# Side chains at the interface of a minibinder and a CopC domain

The target is a CopC domain-containing protein: MKTATFVRGALAALGFVVIQAAHAHALPKTQEPAANATLSSAPHAVTIDFSEALEPAFSSIAVTDSHGQSVVDGKSAVDTGNRKRMRVALSNLTPGTYTVAWIAVASDGHRTQGHYTFTLK

The starting design is a 70-residue minibinder: SLADYFAALQASDEPFDFRRSRREIRRAIEQYLAHELRHGSGRARRRVRRMMRNFIRDFMAALRQKAAAQ

Predicted structure:
């Protein structure tokens, strides 16, 4: 019976250490269009909601076609009313697969990046 | 934008001098944040310096990872 008490105590200490090591990295929570979506009508923008507030000048969204050419209309922007939301307008898309590449810098300076695709029929 | 500048730097095929690249990156950020660094409160300047330190650390790690993969 006393052996089980020692094991429970050790697990509590490990949980405490994990909480202390957490860092604020911005990761996508939702994407519109959704990652890997197949669409029947051309979207007018890409919007990503992130897990953390972003530094606007250090963060961006790029969208390219299958030939590597940009299809954005203007520059991406972090929403002034919602610092976790970043959006970029799109030009007139033709059917094809598009790559969204994002760079997110959280307010504390931590940088993350990634990419995903969507397809327009 | 600074994000586009750093993305282009990361994509470059040029051989890396990590010490020179770190100085250039810091200088570019300092120029962008010059007003806050010169005229900000002590608290505001500390926040900006912490943000710069974290960003440079993360970006330099990405550059080293790219170089090791070449």
């Amino acid at each position: 019976m006393k052996t089980a008490t020692f094991v429970r105590g050790a697990l509590a200490a490990l949980g405490f250490v994990v909480i202390q090591a957490a860092h604020a990295h911005a990761l996508p929570k939702t994407q519109e269009p959704a990652a890997n979506a197949t669409l029947s009508s051309a979207p007018h923008a890409v919007t990503i909601d992130f897990s953390e507030a972003l530094e606007p000048a250090f963060s961006s969204i790029a969208v390219t076609d299958s030939h590597g050419q940009s299809v954005v209309d203007g520059k991406s922007a972090v929403d002034t009313g919602n610092r976790k939301r970043m959006r970029v307008a799109l030009s007139n898309l033709t059917p094809g697969t598009y790559t969204v590449a994002w760079i997110a810098v959280a307010s504390d300076g931590h940088r993350t990046q990634g990419h995903y695709t969507f397809t327009l029929k | 934008s600074l994000a586009d500048y750093f993305a282009a730097l990361q994509a470059s095929d040029e051989p890396f001098d990590f010490r020179r690249s770190r100085r250039e990156i810091r200088r570019a950020i300092e120029q962008y944040l010059a007003h806050e660094l010169r005229h900000g409160s002590g608290r505001a300047r500390r926040r900006v310096r912490r943000m710069m330190r974290n960003f440079i650390r993360d970006f330099m790690a990405a550059l080293r990872q790219k170089a090791a993969a070449q």

The site has two adjoining parts. Target Ala57 and Phe58 sit in a helix and offer a nonpolar patch, which all three binder helices approach. Beside it lie target strands carrying Val105, Gly109, His110, Arg111 and Gln113, with Ser107 and Asp108 in the connecting loop. Binder helix 3 runs across this more polar surface. All structures and binding effects here come from computation rather than measurement.

Each round alters the best design so far, which I call the baseline.

## Helix 3 and the loop between the strands

Round 1 combines S1A with M51K, and the variant's predicted affinity falls sharply. Binder Ser1 has no steady contact with the target, whereas Met51, in helix 3, rests against target Phe58, Asp108 and Gly109. Burying a charge there is probably costly, but the variant has no reliable pose and the two substitutions are not separated. Neither is kept.

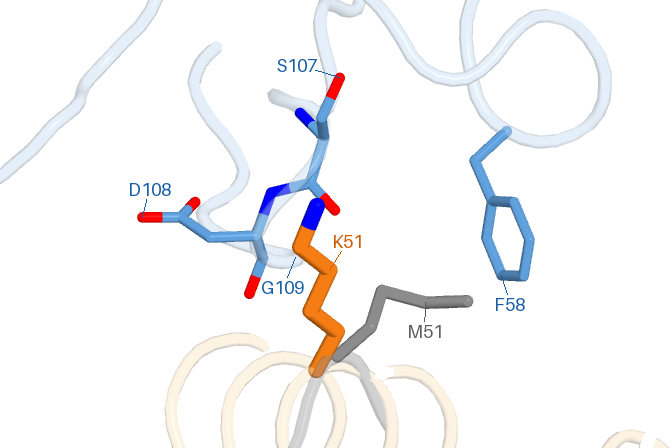
M51K overlaid on the earlier pose, with the old side chain gray, the new one orange, and target Phe58, Ser107, Asp108 and Gly109 blue. In every panel, a dashed line is a polar contact in that particular model; only those that persist from model to model count as bonds in the text.

Round 2 makes M51F, and modelled binding improves greatly. The ring keeps methionine's partners and also reaches target Glu55, Val105 and Ser107. A broad, rigid side chain seems to fill this space better, enough to outweigh the loss of the salt bridge from binder Arg47 to target Glu55. This variant becomes the baseline.

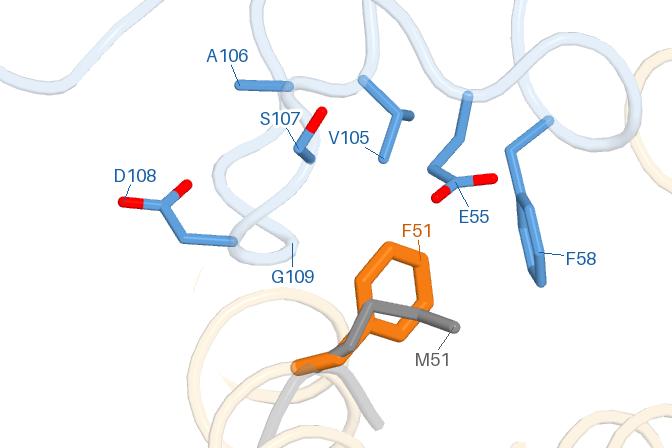
M51F among target Glu55, Phe58 and the stretch from Val105 to Gly109.

N54S, in round 3, amounts to a large predicted setback. Binder Asn54 hydrogen-bonds to the backbone of target Asp108 and lies against Gly109 and His110. Serine may be too short to do the same, although the variant cannot be placed with enough confidence to tell. Asn54 stays.

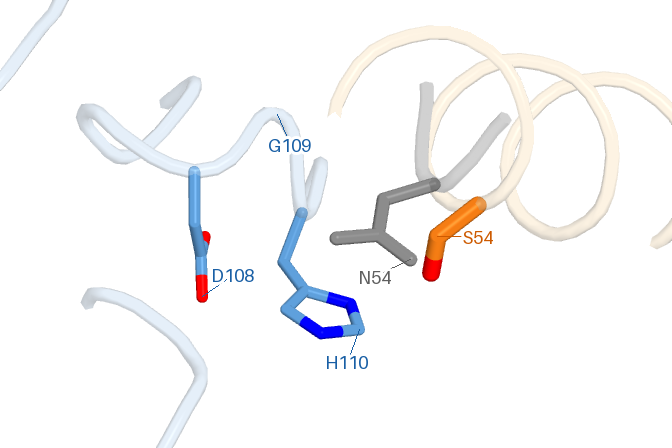
N54S superimposed on the earlier pose beside target Asp108, Gly109 and His110.

## Around target Phe58 and along helix 3

In round 4, A3M is computed to be an affinity-neutral change. Binder Ala3, in helix 1, touches target Phe58 and Ser59 and makes a backbone hydrogen bond with Ala57. Methionine leans on target Ala57 and Phe58 but loses that bond and the Ser59 contact. The trade looks even, and alanine is retained.

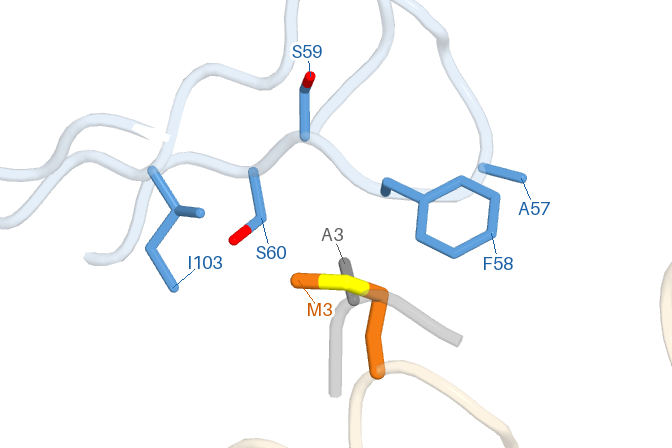
A3M with target Ala57, Phe58, Ser59, Ser60 and Ile103.

With L2M and F59M together in round 5, the complex is predicted to be tighter than the baseline. Binder position 2 still meets target Phe58, and position 59, in helix 3, still meets target Arg111, so the contacts do not explain the gain. Flexible methionines may settle more comfortably, but I cannot credit either alone. Both are carried forward.

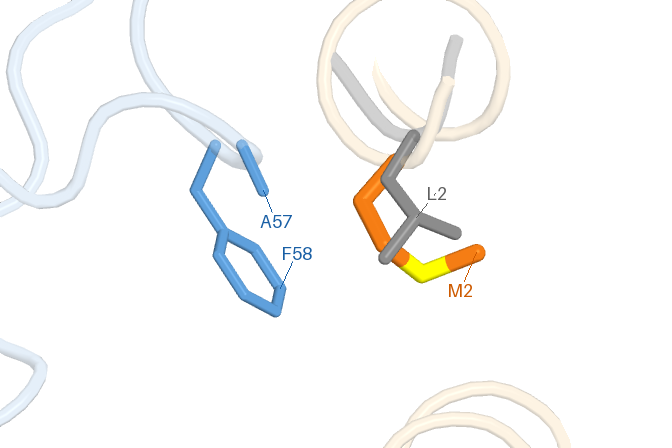
L2M next to target Ala57 and Phe58.

Introduced in round 6, F51V and D58N produce a large loss in modelled binding, and both are dropped. No dependable pose emerges. Valine probably cannot span the space that binder Phe51 fills. Asparagine removes the charge from binder Asp58, which hydrogen-bonds to target His110 and the Arg111 backbone, so either substitution could be responsible.

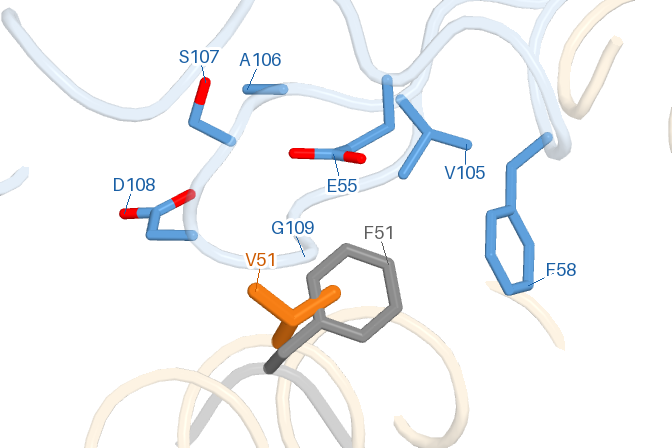
F51V placed on the earlier pose, with target Glu55, Phe58 and Val105 through Gly109.

Round 7 tries L33F, and predicted affinity is maintained. Binder Leu33, in helix 2, makes no lasting target contact, while phenylalanine reaches target Phe58. Meanwhile binder Asp58 loses its hydrogen bond to target His110, which may cancel the benefit. The baseline is unchanged.

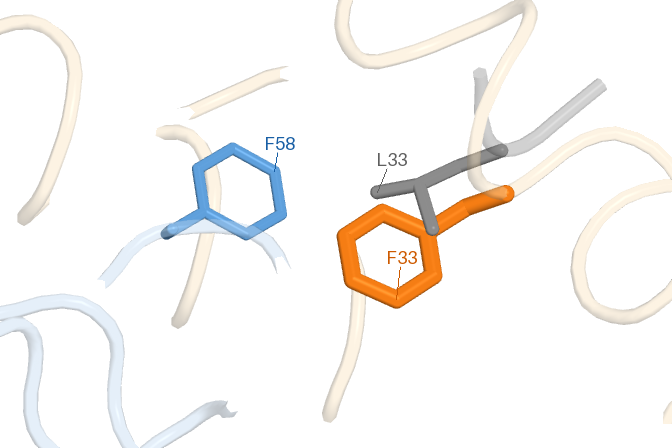
L33F and target Phe58.

After R57E in round 8, computed binding remains comparable. Binder Arg57 only grazes target His110, and glutamate finds no steady partner, while binder Ile29 picks up a contact with target Phe58. Tolerance of a charge reversal suggests that this helix 3 position is peripheral. Arginine stays.

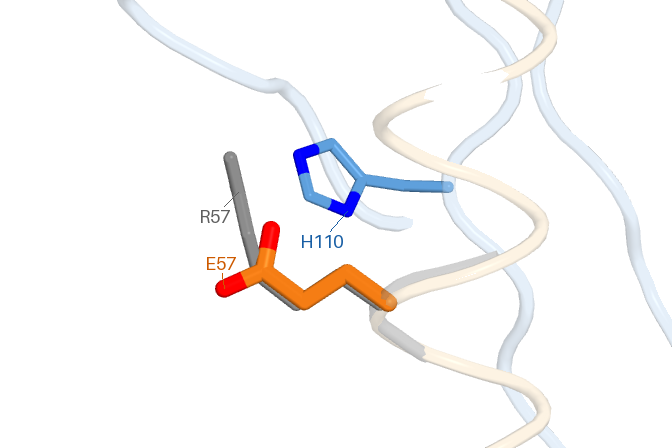
R57E near target His110.

The prediction for F51S, in round 9, is a severe setback, and it is discarded. Binder Phe51 bridges target Phe58 and the loop around Asp108, whereas the serine variant has no convincing bound arrangement. This time the substitution stands alone, supporting the idea that the position needs nonpolar bulk.

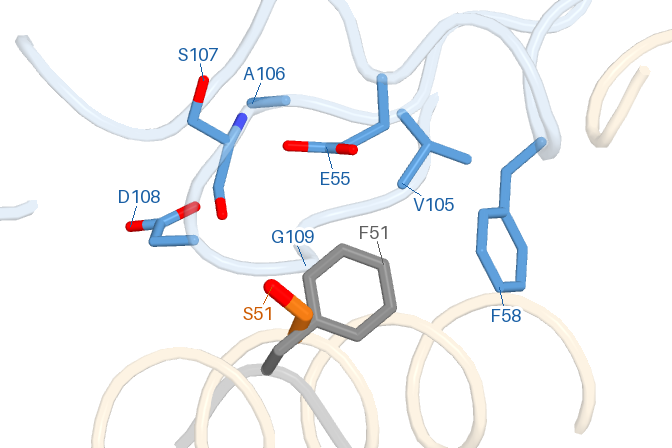
F51S mapped onto the earlier pose among target Glu55, Phe58 and Val105 through Gly109.

## The strand from His110 to Gln113, and the binder's body

Round 10 brings M59A, a strongly affinity-reducing change in the model. Binder Met59 lies against target Arg111, which alanine scarcely reaches. Arginine offers a long side chain to pack against, and methionine or phenylalanine presumably covers it as a methyl group cannot. A new backbone hydrogen bond between binder Met2 and target Ala57 does not compensate, so Met59 remains.

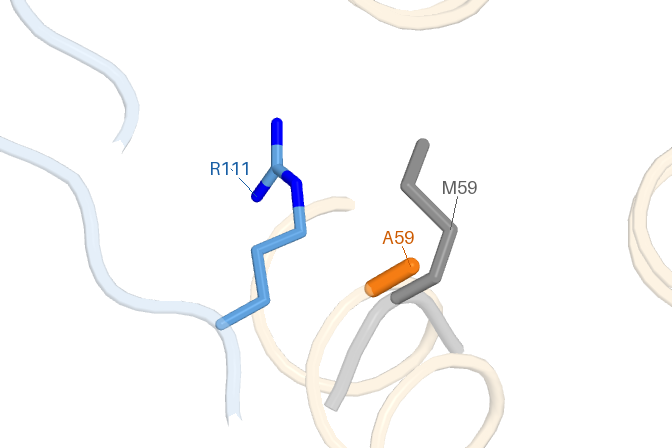
M59A beside target Arg111.

The D58E variant of round 11 is expected to bind less tightly than the baseline. Glutamate keeps the hydrogen bond to the target Arg111 backbone, but merely rests against His110 and bonds to target His25 instead. With the charge unchanged, the extra methylene probably moves the carboxylate away from its better placement. Aspartate is kept.

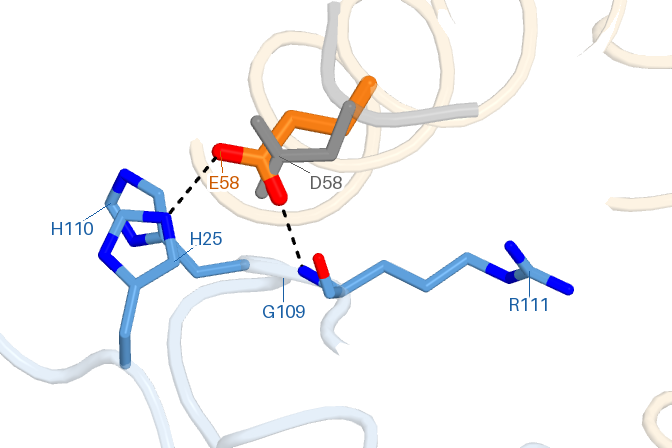
D58E with target His25, Gly109, His110 and Arg111.

In round 12, Q10R and R57A produce a large predicted loss in binding and are not adopted. Binder Gln10, in helix 1, hydrogen-bonds to target Arg111 and Gln113. Arginine gives up those bonds and puts a positive charge close to Arg111. Alanine at binder position 57 loses only a marginal contact with target His110, so I suspect Q10R, though it is not tested alone.

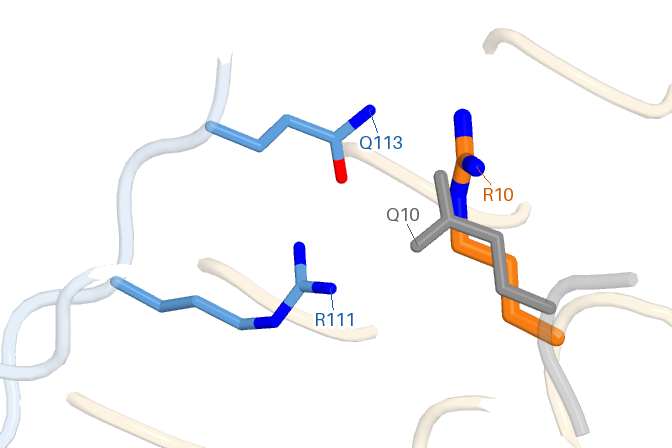
Q10R alongside target Arg111 and Gln113.

Round 13 makes F18E, and predicted affinity increases. Neither side chain at this helix 2 position contacts the target steadily, so the interface offers no explanation. An effect on the binder's own fold or overall charge is possible, but that is conjecture. Glu18 joins the baseline.

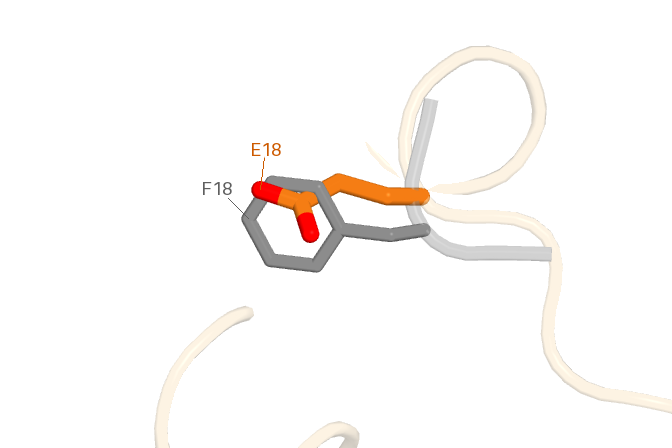
F18E on the binder, with no target residue near enough to be drawn.

After Q10I and D58M in round 14, modelled binding deteriorates badly. Isoleucine only brushes target Arg111 and Gln113, and methionine sits against target His110 and Arg111 without aspartate's hydrogen bonds. Binder Met2 gains a backbone bond with target Ala57, and binder Ala3 a contact with target Ser59, but these apparently cannot replace the polar interactions lost at the two positions. Both substitutions are dropped.

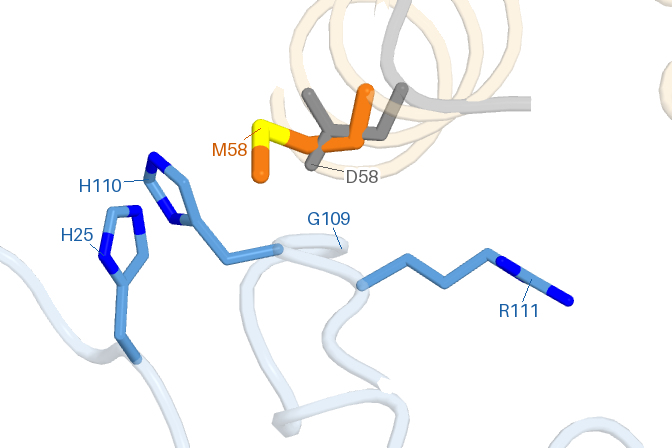
D58M among target His25, Gly109, His110 and Arg111.

## The Phe58 patch and the neighbouring strands

Round 15, F51W, comes out as a neutral change in predicted binding. Tryptophan keeps contact with target Glu55, Phe58, Asp108 and Gly109 and adds a hydrogen bond to Glu55, but loses Val105 and Ser107. The new bond plausibly offsets the lost packing. Binder Phe51 stays.

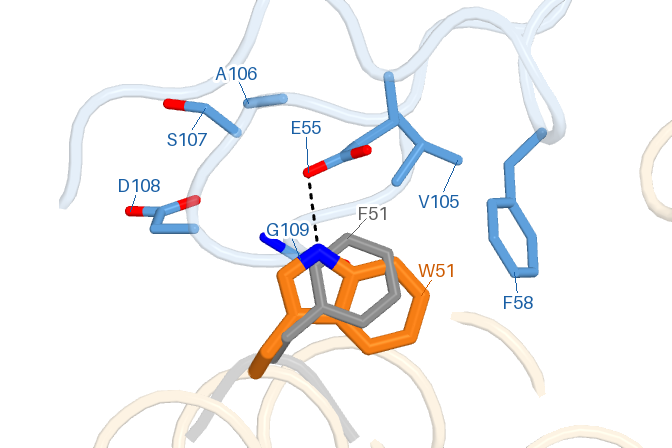
F51W with target Glu55, Phe58 and Val105 through Gly109.

Y32K, in round 16, is affinity-neutral in the model. Binder Tyr32, in helix 2, covers target Ala57 and Phe58, which lysine hardly touches, while binder Ala3 gains a contact with target Ser59. The tyrosine's packing therefore seems dispensable, though the baseline retains it.

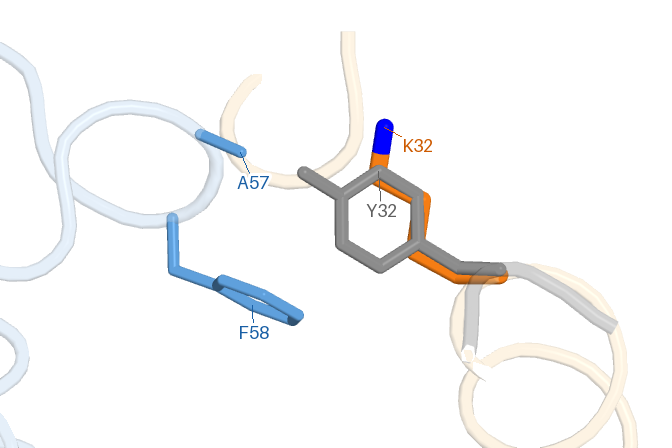
Y32K beside target Ala57 and Phe58.

With F51Y and D58E in round 17, the complex is predicted to be far weaker than the baseline, and neither is kept. There is no trustworthy pose to inspect. D58E alone costs less in round 11, which suggests that tyrosine adds to the damage, perhaps by forcing a hydroxyl into the space phenylalanine fills. The pair cannot establish that.

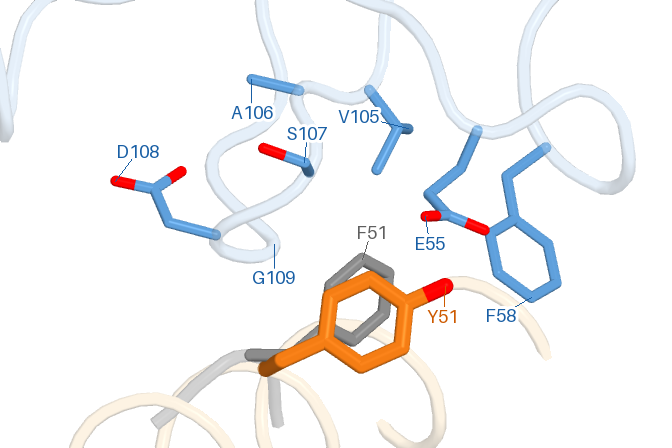
F51Y among target Glu55, Phe58 and Val105 through Gly109.

Introduced in round 18, N54E and A62S produce a large loss in computed binding. Glutamate still touches target Gly109 and His110 but loses asparagine's bond to the Asp108 backbone. Its carboxylate cannot donate a hydrogen bond and may be unwelcome near that acidic residue. Further along helix 3, serine bonds to target Arg111 and Gln113, which alanine only skims, while binder Gln10 loses its bond to Gln113. The effects cannot be separated, and the baseline stands.

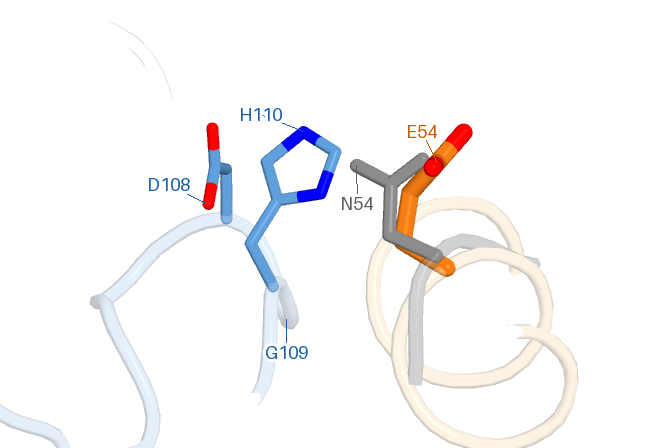
N54E next to target Asp108, Gly109 and His110.

## The whole interface

The best design overall carries L2M, F18E, M51F and F59M: SMADYFAALQASDEPFDERRSRREIRRAIEQYLAHELRHGSGRARRRVRRFMRNFIRDMMAALRQKAAAQ

It is predicted to bind far better than the start, with a confidently modelled interface that also includes a salt bridge from binder Asp4 to target Lys75.

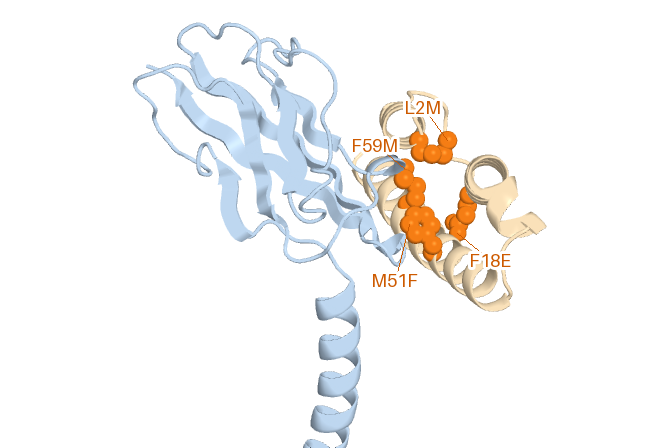
The final complex, with the target pale blue, the binder pale orange and the side chains that differ from the start as orange spheres.

The predictions favor a large, mostly nonpolar aromatic, phenylalanine or tryptophan, at binder position 51, between target Phe58 and the loop. Binder Met2, Phe6 and Phe55 also surround that target ring, although the latter two are never varied. Binder position 59 does best with a long nonpolar side chain against target Arg111.

Along the target's loop and strand, the preference is for hydrogen-bonding groups of particular length: asparagine at binder position 54, aspartate at 58 and, on the evidence of paired substitutions, glutamine at 10. Binder positions 3, 32, 33 and 57 tolerate the single substitutions tried, and glutamate is favored at 18, away from the interface.

The predictions argue against small side chains at binder positions 51 and 59, shortening Asn54 or lengthening Asp58. Less certainly, they also disfavor a charge or a tyrosine at 51, an acid at 54, nonpolar replacements at 10 and 58, and a positive charge facing target Arg111.